Residue swaps in a minibinder against a bacterial helix-turn-helix transcriptional regulator

The target was a helix-turn-helix transcriptional regulator from Bacteria, of which the sequence used may be a single domain.

Target sequence: MKKKDIHITPDTYDPAVCPVARTLGIIGGKWKPLILYLVSEGVNRFGKLSACLPGISKHMLTRQLRELEEDGILIRAVYPEVPPRVEYALTEKGRSLSAVTMAIMKWGQENL

Starting minibinder, 66 residues: MEELYELVRNSEGEDRILAAGFLYSSASENVEQALRRSGGDRQSPAYRRARRNLAEAYRFTKRALQ

Predicted complex (target, then binder):
């Protein structure tokens, strides 16, 4: 990270404006990084996501996906079949997180 | 699965449509998992049960969304 991109100011550590805190507010937690990884690998339907995330409740998965959509990280496609087909994809903003999630994964592989 | 059946029952409008999609998606995945775990045996009891559950989810979804 370039030195001039980080300045120690009174608002650097304020969660409302700190870029680290804001980013973790979007992708933090137990489930959201895992969901993003799975969607990036083509796992894009609720049933398969649920099966790949043992321990998540269906209610929790529903909430996590909604929050990622609201934050502009995922886009939901609803096809008007009966029953409806619902698929998720990363937005451009979501795809831009790939380097971040990969760095987190690499650190975890090397240190945990 | 019963969590998703309740979600459909307790939702309205677009939320019900999404919940129905989630229910069917989950039932479909259960069929795929049962087939995979049986080594492709479409006669296995687990696969046949998953197929019946999928048919039930389909019928429930049709009723819930009419």
């Amino acid at each position: 990270m370039k030195k001039k991109d980080i300045h120690i100011t009174p608002d650097t550590y304020d969660p409302a404006v700190c870029p680290v805190a804001r980013t973790l507010g979007i992708i933090g937690g137990k489930w959201k990084p895992l969901i993003l990884y799975l969607v990036s690998e083509g796992v894009n339907r609720f049933g398969k996501l649920s099966a790949c995330l043992p321990g998540i409740s269906k209610h929790m998965l529903t909430r996590q996906l909604r929050e990622l959509e609201e934050d502009g990280i995922l886009i939901r496609a609803v096809y008007p079949e009966v029953p409806p087909r619902v698929e998720y994809a990363l937005t451009e903003k979501g795809r831009s997180l790939s380097a971040v999630t990969m760095a987190i994964m690499k650190w975890g592989q090397e240190n945990l | 699965m019963e969590e998703l059946y309740e979600l459909v029952r307790n939702s309205e409008g677009e939320d019900r449509i999404l919940a129905a999609g989630f229910l069917y998606s989950s039932a479909s995945e259960n069929v795929e998992q049962a087939l995979r775990r049986s080594g492709g045996d479409r006669q296995s009891p687990a696969y046949r049960r998953a197929r019946r559950n999928l048919a039930e989810a389909y019928r429930f979804t049709k009723r819930a969304l009419q």

The structures and binding effects described below are plausible, but all of them were computed and none was measured.

1. The first variant carried the swap Tyr58Lys, in helix 3 of the binder, and computed binding went down. In the starting design, Tyr58 packed against Pro83, in a loop of the target. Lys58 still lay against that proline, and new contacts appeared elsewhere: the binder's Asp15 formed a salt bridge with the target's Arg66, Ala20 reached Pro84 and Lys62 reached Val82. These additions evidently did not make up for the swap. A likely reason is that a flat aromatic ring suits the greasy face of a proline better than a flexible, charged chain does. The starting design remained the best design so far.

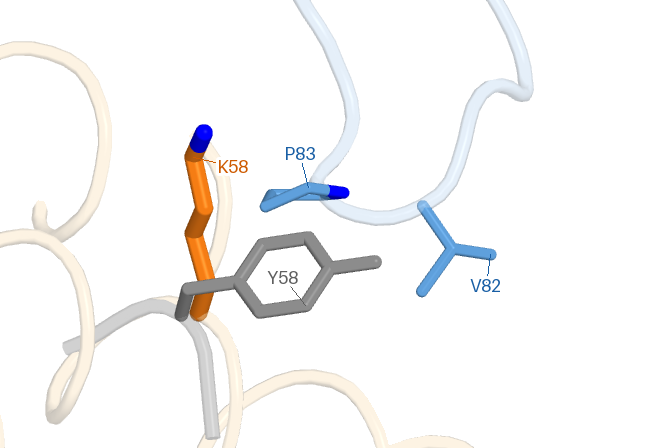
Close-up of Tyr58Lys, with the old side chain in gray, the new one in orange and the target's Val82 and Pro83 in blue. Only one of the repeated predictions is pictured each time, with dashes for its possible hydrogen bonds; a bond that most other predictions lack is treated as absent in the text.

2. The next variant, Leu4Arg, changed helix 1 of the binder, and the modelled interface deteriorated severely. Leu4 had rested on two residues from the target's helices, the aromatic Phe46 and the aliphatic part of Lys58. With arginine in its place, the model no longer settled on a dependable position for the binder, so there are no new contacts to interpret. The chemistry offers a probable explanation: the swap removed a hydrophobic side chain from beside Phe46 and brought a positive charge close to Lys58, which is itself positive. Leu4 was kept.

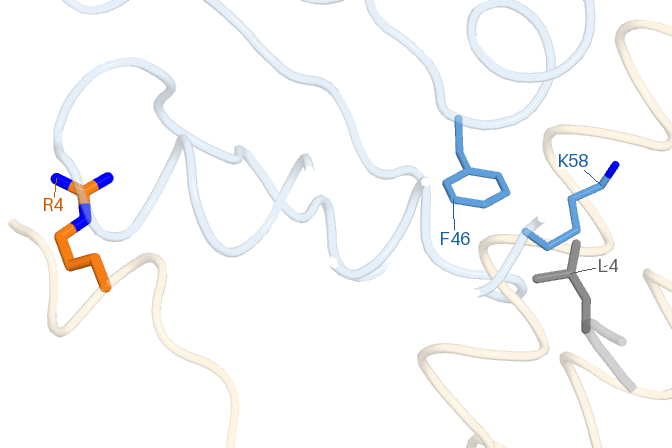
Close-up of Leu4Arg, with the variant laid onto the earlier design's pose and the target's Phe46 and Lys58 shown.

3. Tyr24Phe, in helix 2 of the binder, was expected neither to help nor to hurt, as the variant came out about level with the best design so far. Tyr24 packed on the target's Pro83, and so did Phe24. The swap removes only a hydroxyl group, and that group had no recorded contact of its own with the target, which probably accounts for the small effect. A salt bridge between the binder's Asp15 and the target's Arg66 also appeared in this model, without any clear benefit. Tyr24 stayed in place.

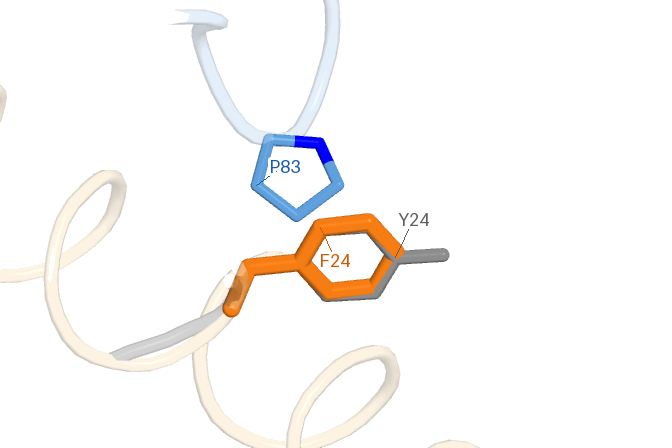
Close-up of Tyr24Phe, with the target's Pro83 shown.

4. Phe22Tyr, also in helix 2, was predicted to bind better. The original Phe22 packed against Phe46 and Thr62, from the target's helices, and against Val86 and Tyr88, from its strands. Tyr22 kept the contacts with Phe46, Thr62 and Tyr88 and added a hydrogen bond to Tyr88, although its contact with Val86 was no longer seen. The gain plausibly came from the new hydroxyl group, which gave the ring a polar partner while leaving most of its packing intact. This variant became the best design so far, and Tyr22 was carried into those that followed.

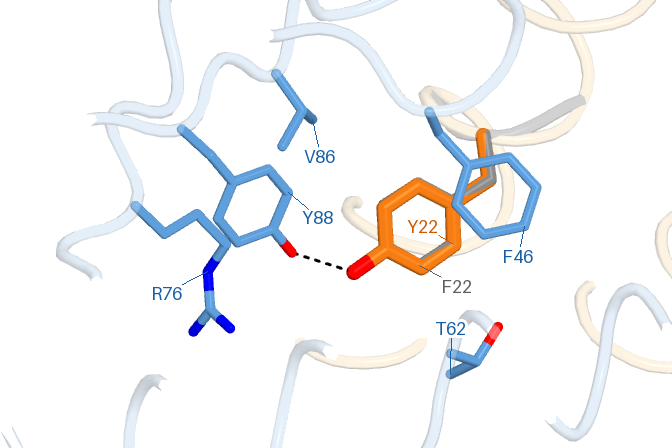
Close-up of Phe22Tyr, with the target's Phe46, Thr62, Arg76, Val86 and Tyr88 shown.

5. With Asp15Glu, near the start of helix 2, computed binding was essentially unchanged. Asp15 had no steady contact with the target in the best design so far, whereas the longer Glu15 formed a salt bridge with the target's Arg66. Opposite charges make that pairing reasonable, yet it brought no visible advantage. One possible reading is that the aspartate already supplied much the same negative charge in this region, so the swap changed little. Asp15 was retained.

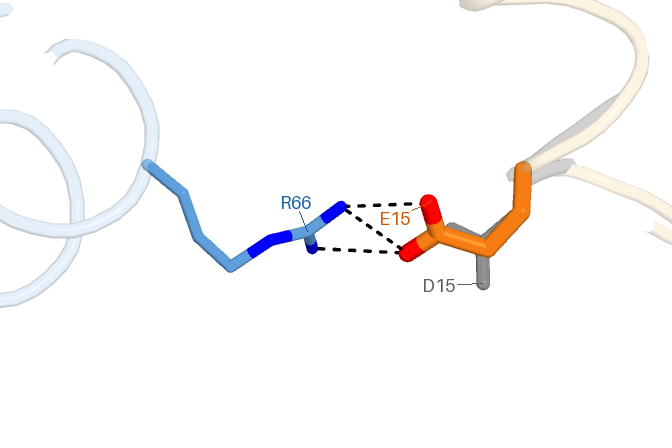
Close-up of Asp15Glu, with the target's Arg66 shown.

6. Ser25Thr, further along helix 2, was predicted to bind far worse. The side chain of Ser25 had hydrogen-bonded to the backbone of Gly47, in a helix of the target. Threonine also has a hydroxyl group, so it could in principle have made the same bond, but the model found no dependable placement for this variant. The two residues differ by a single methyl group, which suggests that there was little spare room at this position. The serine was left as it was.

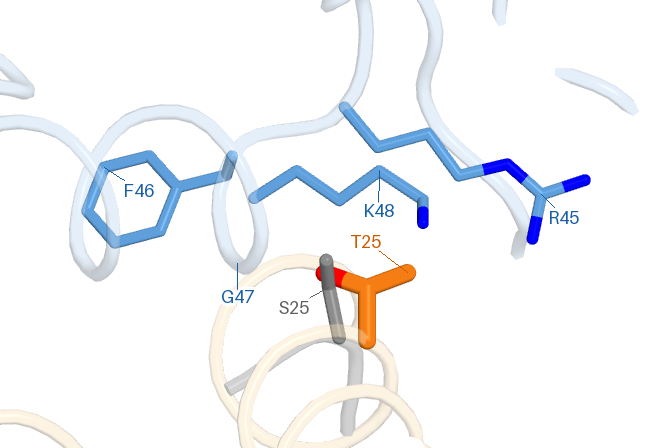
Close-up of Ser25Thr, with the target's Arg45, Phe46, Gly47 and Lys48 shown.

7. A second swap at the same position, Ser25Met, also caused the modelled interface to deteriorate sharply. Here the hydrogen bond from Ser25 to the backbone of Gly47 could not be kept, because methionine has no hydroxyl group. Its side chain is also much larger than that of serine. Once again the model gave no trustworthy arrangement against the target. Extra bulk is the feature that threonine and methionine share, so crowding remains the simplest inference for both. Ser25 stayed in the best design so far.

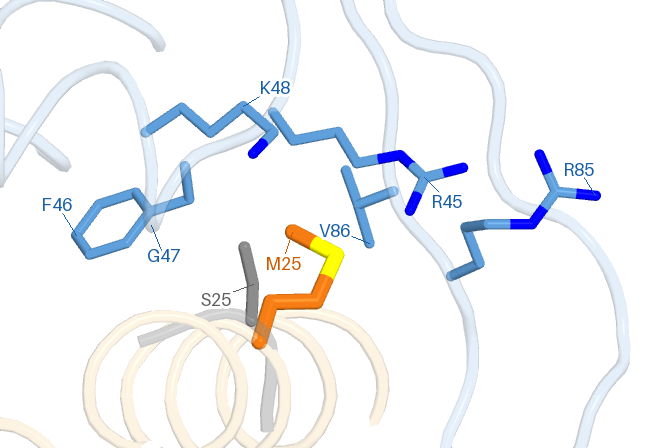
Close-up of Ser25Met, with the target's Arg45, Phe46, Gly47, Lys48, Arg85 and Val86 shown.

8. In helix 1, the swap Glu3Ala was expected to hurt binding. Glu3 had been a busy residue: its side chain hydrogen-bonded to the backbone of the target's Lys58, formed another hydrogen bond with His59, and packed against both. Ala3 kept only some packing on Lys58. The loss is probably explained by the missing carboxylate, since alanine can neither form those hydrogen bonds through its side chain nor offer a negative charge to the neighboring lysine. The best design so far kept Glu3.

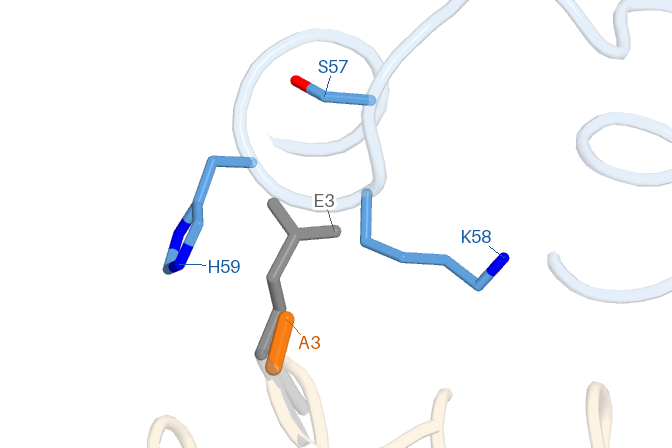
Close-up of Glu3Ala, with the target's Ser57, Lys58 and His59 shown.

9. Glu29Lys reversed a charge toward the end of helix 2, and computed binding fell steeply. Glu29 had packed on Gly47, Lys48 and Ala51, all in a helix of the target. The variant with Lys29 was not placed with any assurance, so its contacts cannot be compared one by one. A likely cause is repulsion, because the swap set a positive side chain near the target's Lys48, where a negative one had been. Glu29 was retained.

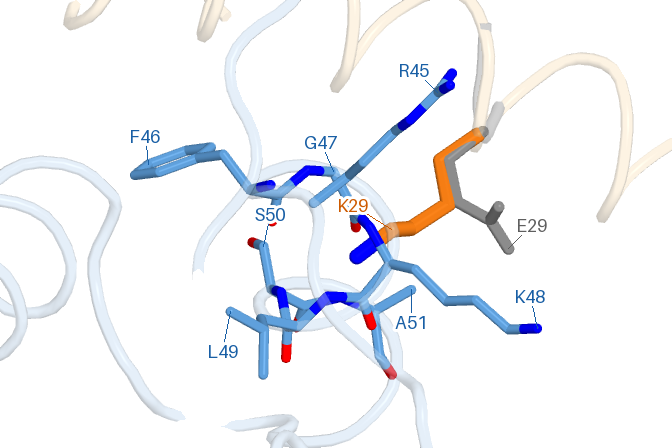
Close-up of Glu29Lys, with the variant laid onto the earlier design's pose and the target's Arg45, Phe46, Gly47, Lys48, Leu49, Ser50 and Ala51 shown.

10. Glu29Asn tested a neutral side chain at the same place, and this variant too was predicted to bind far worse. In this case the contacts could be followed: Asn29 still packed on the target's Gly47 and Lys48 but no longer reached Ala51. Losing one contact seems a modest change beside so large a drop. Asparagine is shorter than glutamate and carries no charge, and the loss of negative charge near Lys48 is the explanation that would fit both this swap and the one to lysine. Glu29 again stayed.

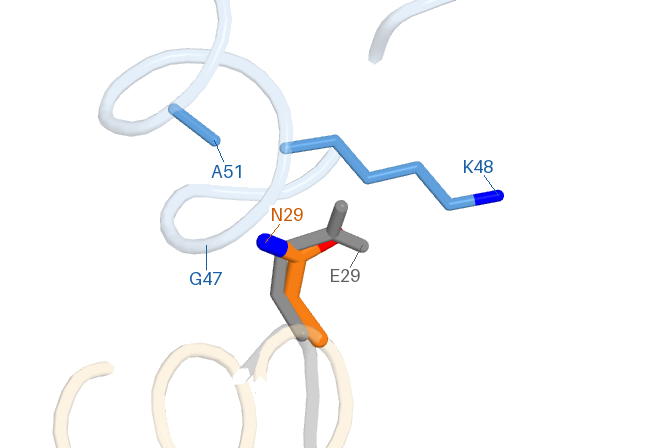
Close-up of Glu29Asn, with the target's Gly47, Lys48 and Ala51 shown.

11. When Asp15 was replaced again, this time by Asp15His, the modelled interface deteriorated greatly. The contacts do not explain this result, as Asp15 had no steady partner on the target beforehand and the model reached no firm position for the histidine variant. It may matter that histidine lacks the negative charge that both aspartate and glutamate could offer to the target's Arg66, but this is only a tentative inference. Asp15 was left unchanged.

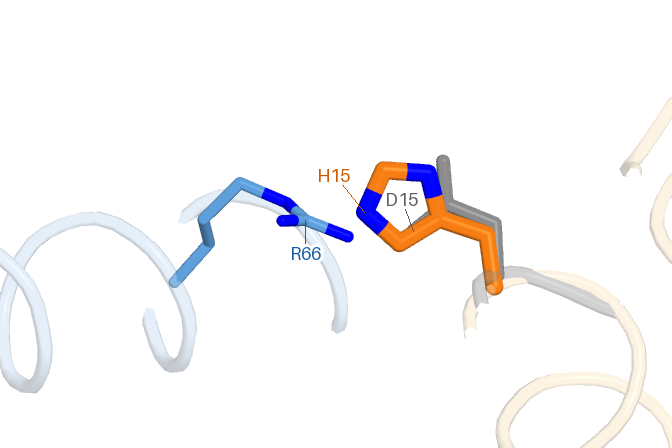
Close-up of Asp15His, with the variant laid onto the earlier design's pose and the target's Arg66 shown.

12. Ala19Tyr, in helix 2, improved the modelled interface. Ala19 had made no steady contact with the target, while Tyr19 packed on Thr62 and hydrogen-bonded to Arg66, both in the target's helices. Away from the swap, the binder's Leu7 now also touched His59. The improvement probably arose because a large side chain with a polar group filled a place where the small alanine had been contributing nothing directly. This variant became the best design so far, with Tyr19 and Tyr22 both carried forward.

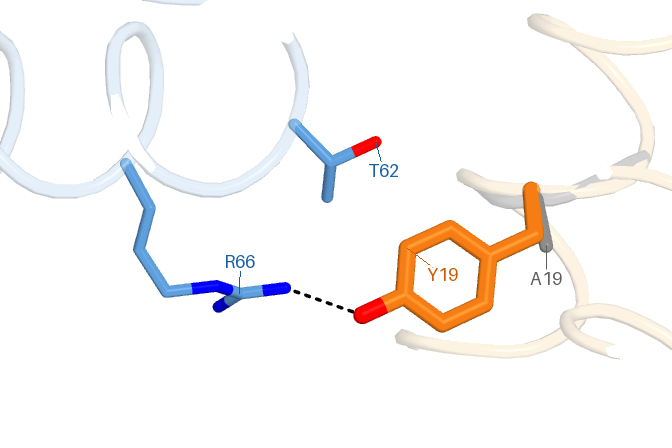
Close-up of Ala19Tyr, with the target's Thr62 and Arg66 shown.

13. Leu7Met, in helix 1, was also predicted to bind better. In the best design so far, Leu7 packed on the target's His59. Met7 kept that contact and added one with Lys58. Both side chains are hydrophobic, but methionine is longer and unbranched, which may have let it cover more of the target's surface here. The variant replaced its parent as the best design so far, and Met7 joined Tyr19 and Tyr22.

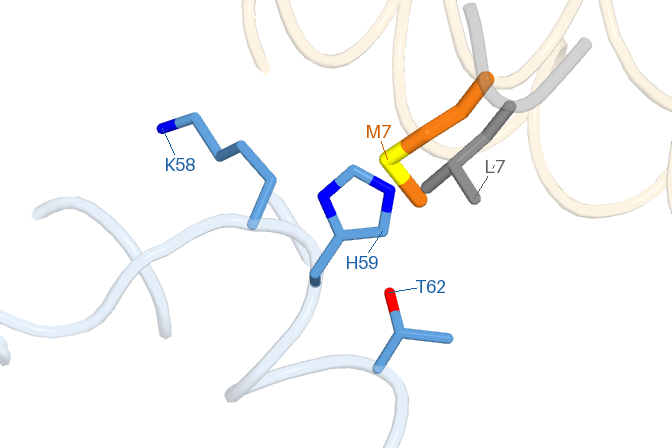
Close-up of Leu7Met, with the target's Lys58, His59 and Thr62 shown.

14. Tyr22Val returned to position 22, and computed binding dropped heavily. Tyr22 had packed on Phe46 and Thr62 and hydrogen-bonded to Tyr88. Val22 retained only the contact with Phe46, and the binder's Leu4 lost its own hold on that same phenylalanine. Valine is hydrophobic but small, and it has neither a ring nor a hydroxyl group, so it probably left much of this site unfilled. Tyr22 was kept.

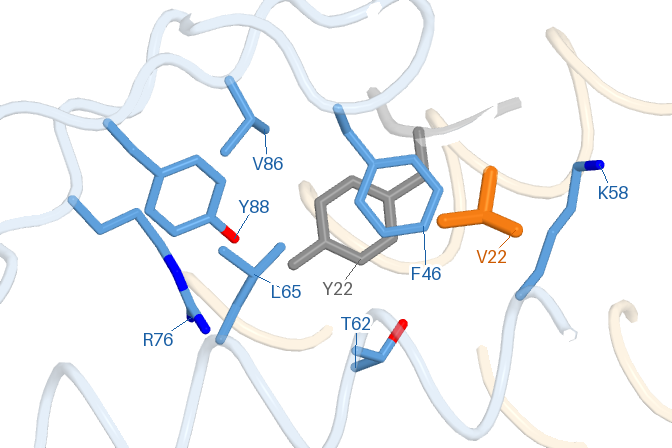
Close-up of Tyr22Val, with the target's Phe46, Lys58, Thr62, Leu65, Arg76, Val86 and Tyr88 shown.

15. The swap Met7Thr was expected to weaken binding. Met7 had packed on Lys58 and His59, whereas Thr7 made no steady contact with the target. The neighboring Glu3 suffered as well, losing its packing on Lys58 and its hydrogen bonds to the backbone of Lys58 and His59. Threonine is shorter and more polar than methionine, which plausibly explains why the hydrophobic cover over this part of the target was lost. Met7 remained in the best design so far.

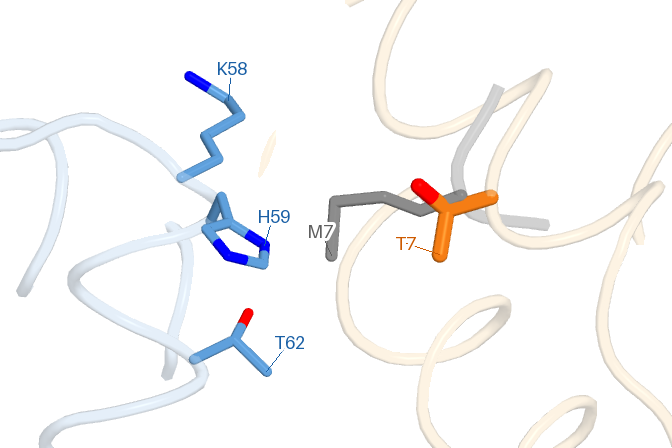
Close-up of Met7Thr, with the target's Lys58, His59 and Thr62 shown.

16. Tyr22Gln was predicted to bind far worse. Gln22 still packed on Phe46 and gained a hydrogen bond to Thr62, but the bond to Tyr88 disappeared, as did the one between the binder's Tyr19 and the target's Arg66. A polar side chain able to hydrogen-bond was therefore not enough here. Like valine, glutamine lacks an aromatic ring, and that shared lack is the likeliest reason for both losses. Tyr22 stayed.

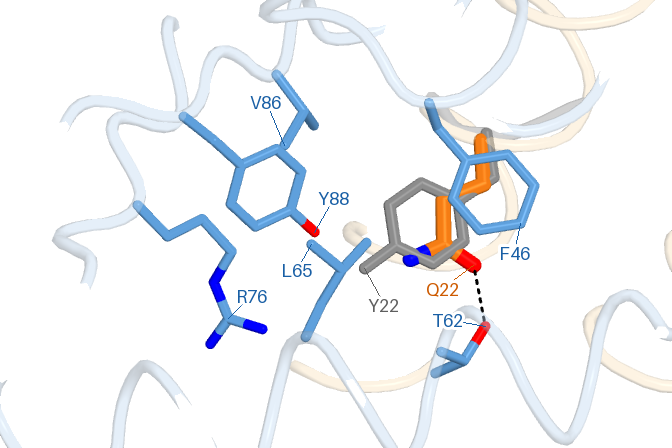
Close-up of Tyr22Gln, with the target's Phe46, Thr62, Leu65, Arg76, Val86 and Tyr88 shown.

The overall best was thus the design carrying Phe22Tyr, Ala19Tyr and Leu7Met, which was predicted to bind far better than the starting design.

Final design: MEELYEMVRNSEGEDRILYAGYLYSSASENVEQALRRSGGDRQSPAYRRARRNLAEAYRFTKRALQ

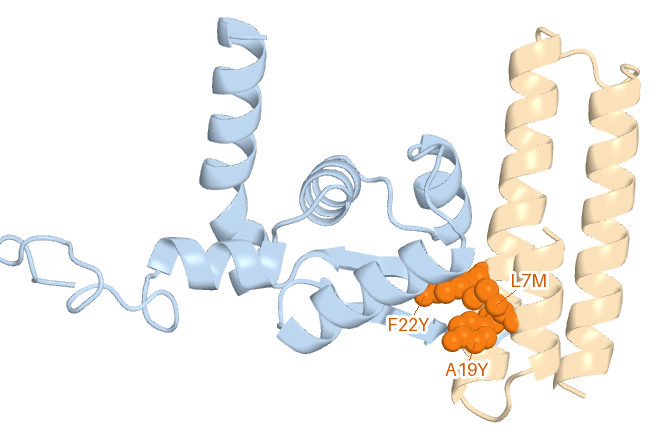
The whole final complex, with the target in pale blue, the binder in pale orange and the side chains that differ from the start as orange spheres.

Taken together, the predictions favor a binder that covers the target's helical surface around Phe46, Lys58, His59 and Thr62 with well-sized, mostly hydrophobic side chains, and places polar or negative groups where the target offers a partner. Position 22 is central. It wants an aromatic ring, preferably tyrosine, which can also hydrogen-bond to Tyr88; valine and glutamine were both poor substitutes. Position 19 gained from a tyrosine that could reach Thr62 and Arg66. Position 7 favors a hydrophobic side chain, with methionine ahead of leucine and threonine behind, and position 4 favors leucine over a positively charged arginine.

Negative charge appears useful at two places. Glu3 serves Lys58 and His59, and Glu29 lies beside Lys48, where neither lysine nor asparagine was tolerated. At position 15, aspartate and glutamate were equivalent while histidine was expected to hurt, but the contacts leave the reason uncertain. Position 25 calls for a small side chain, since even threonine was too much for the model, and serine also bonds to the backbone of Gly47. Against Pro83, an aromatic ring is preferred to lysine at position 58, and at position 24 tyrosine and phenylalanine served equally well.

What to avoid, on this evidence, is added positive charge near Lys48 or Lys58, added bulk at position 25, and the loss of the ring at position 22. New contacts alone are a weak guide, because several variants gained them without any predicted benefit. Ile17, Leu18, Thr61 and Leu65 also touch the target in the final model, but they were never varied, so their importance remains untested even by computation.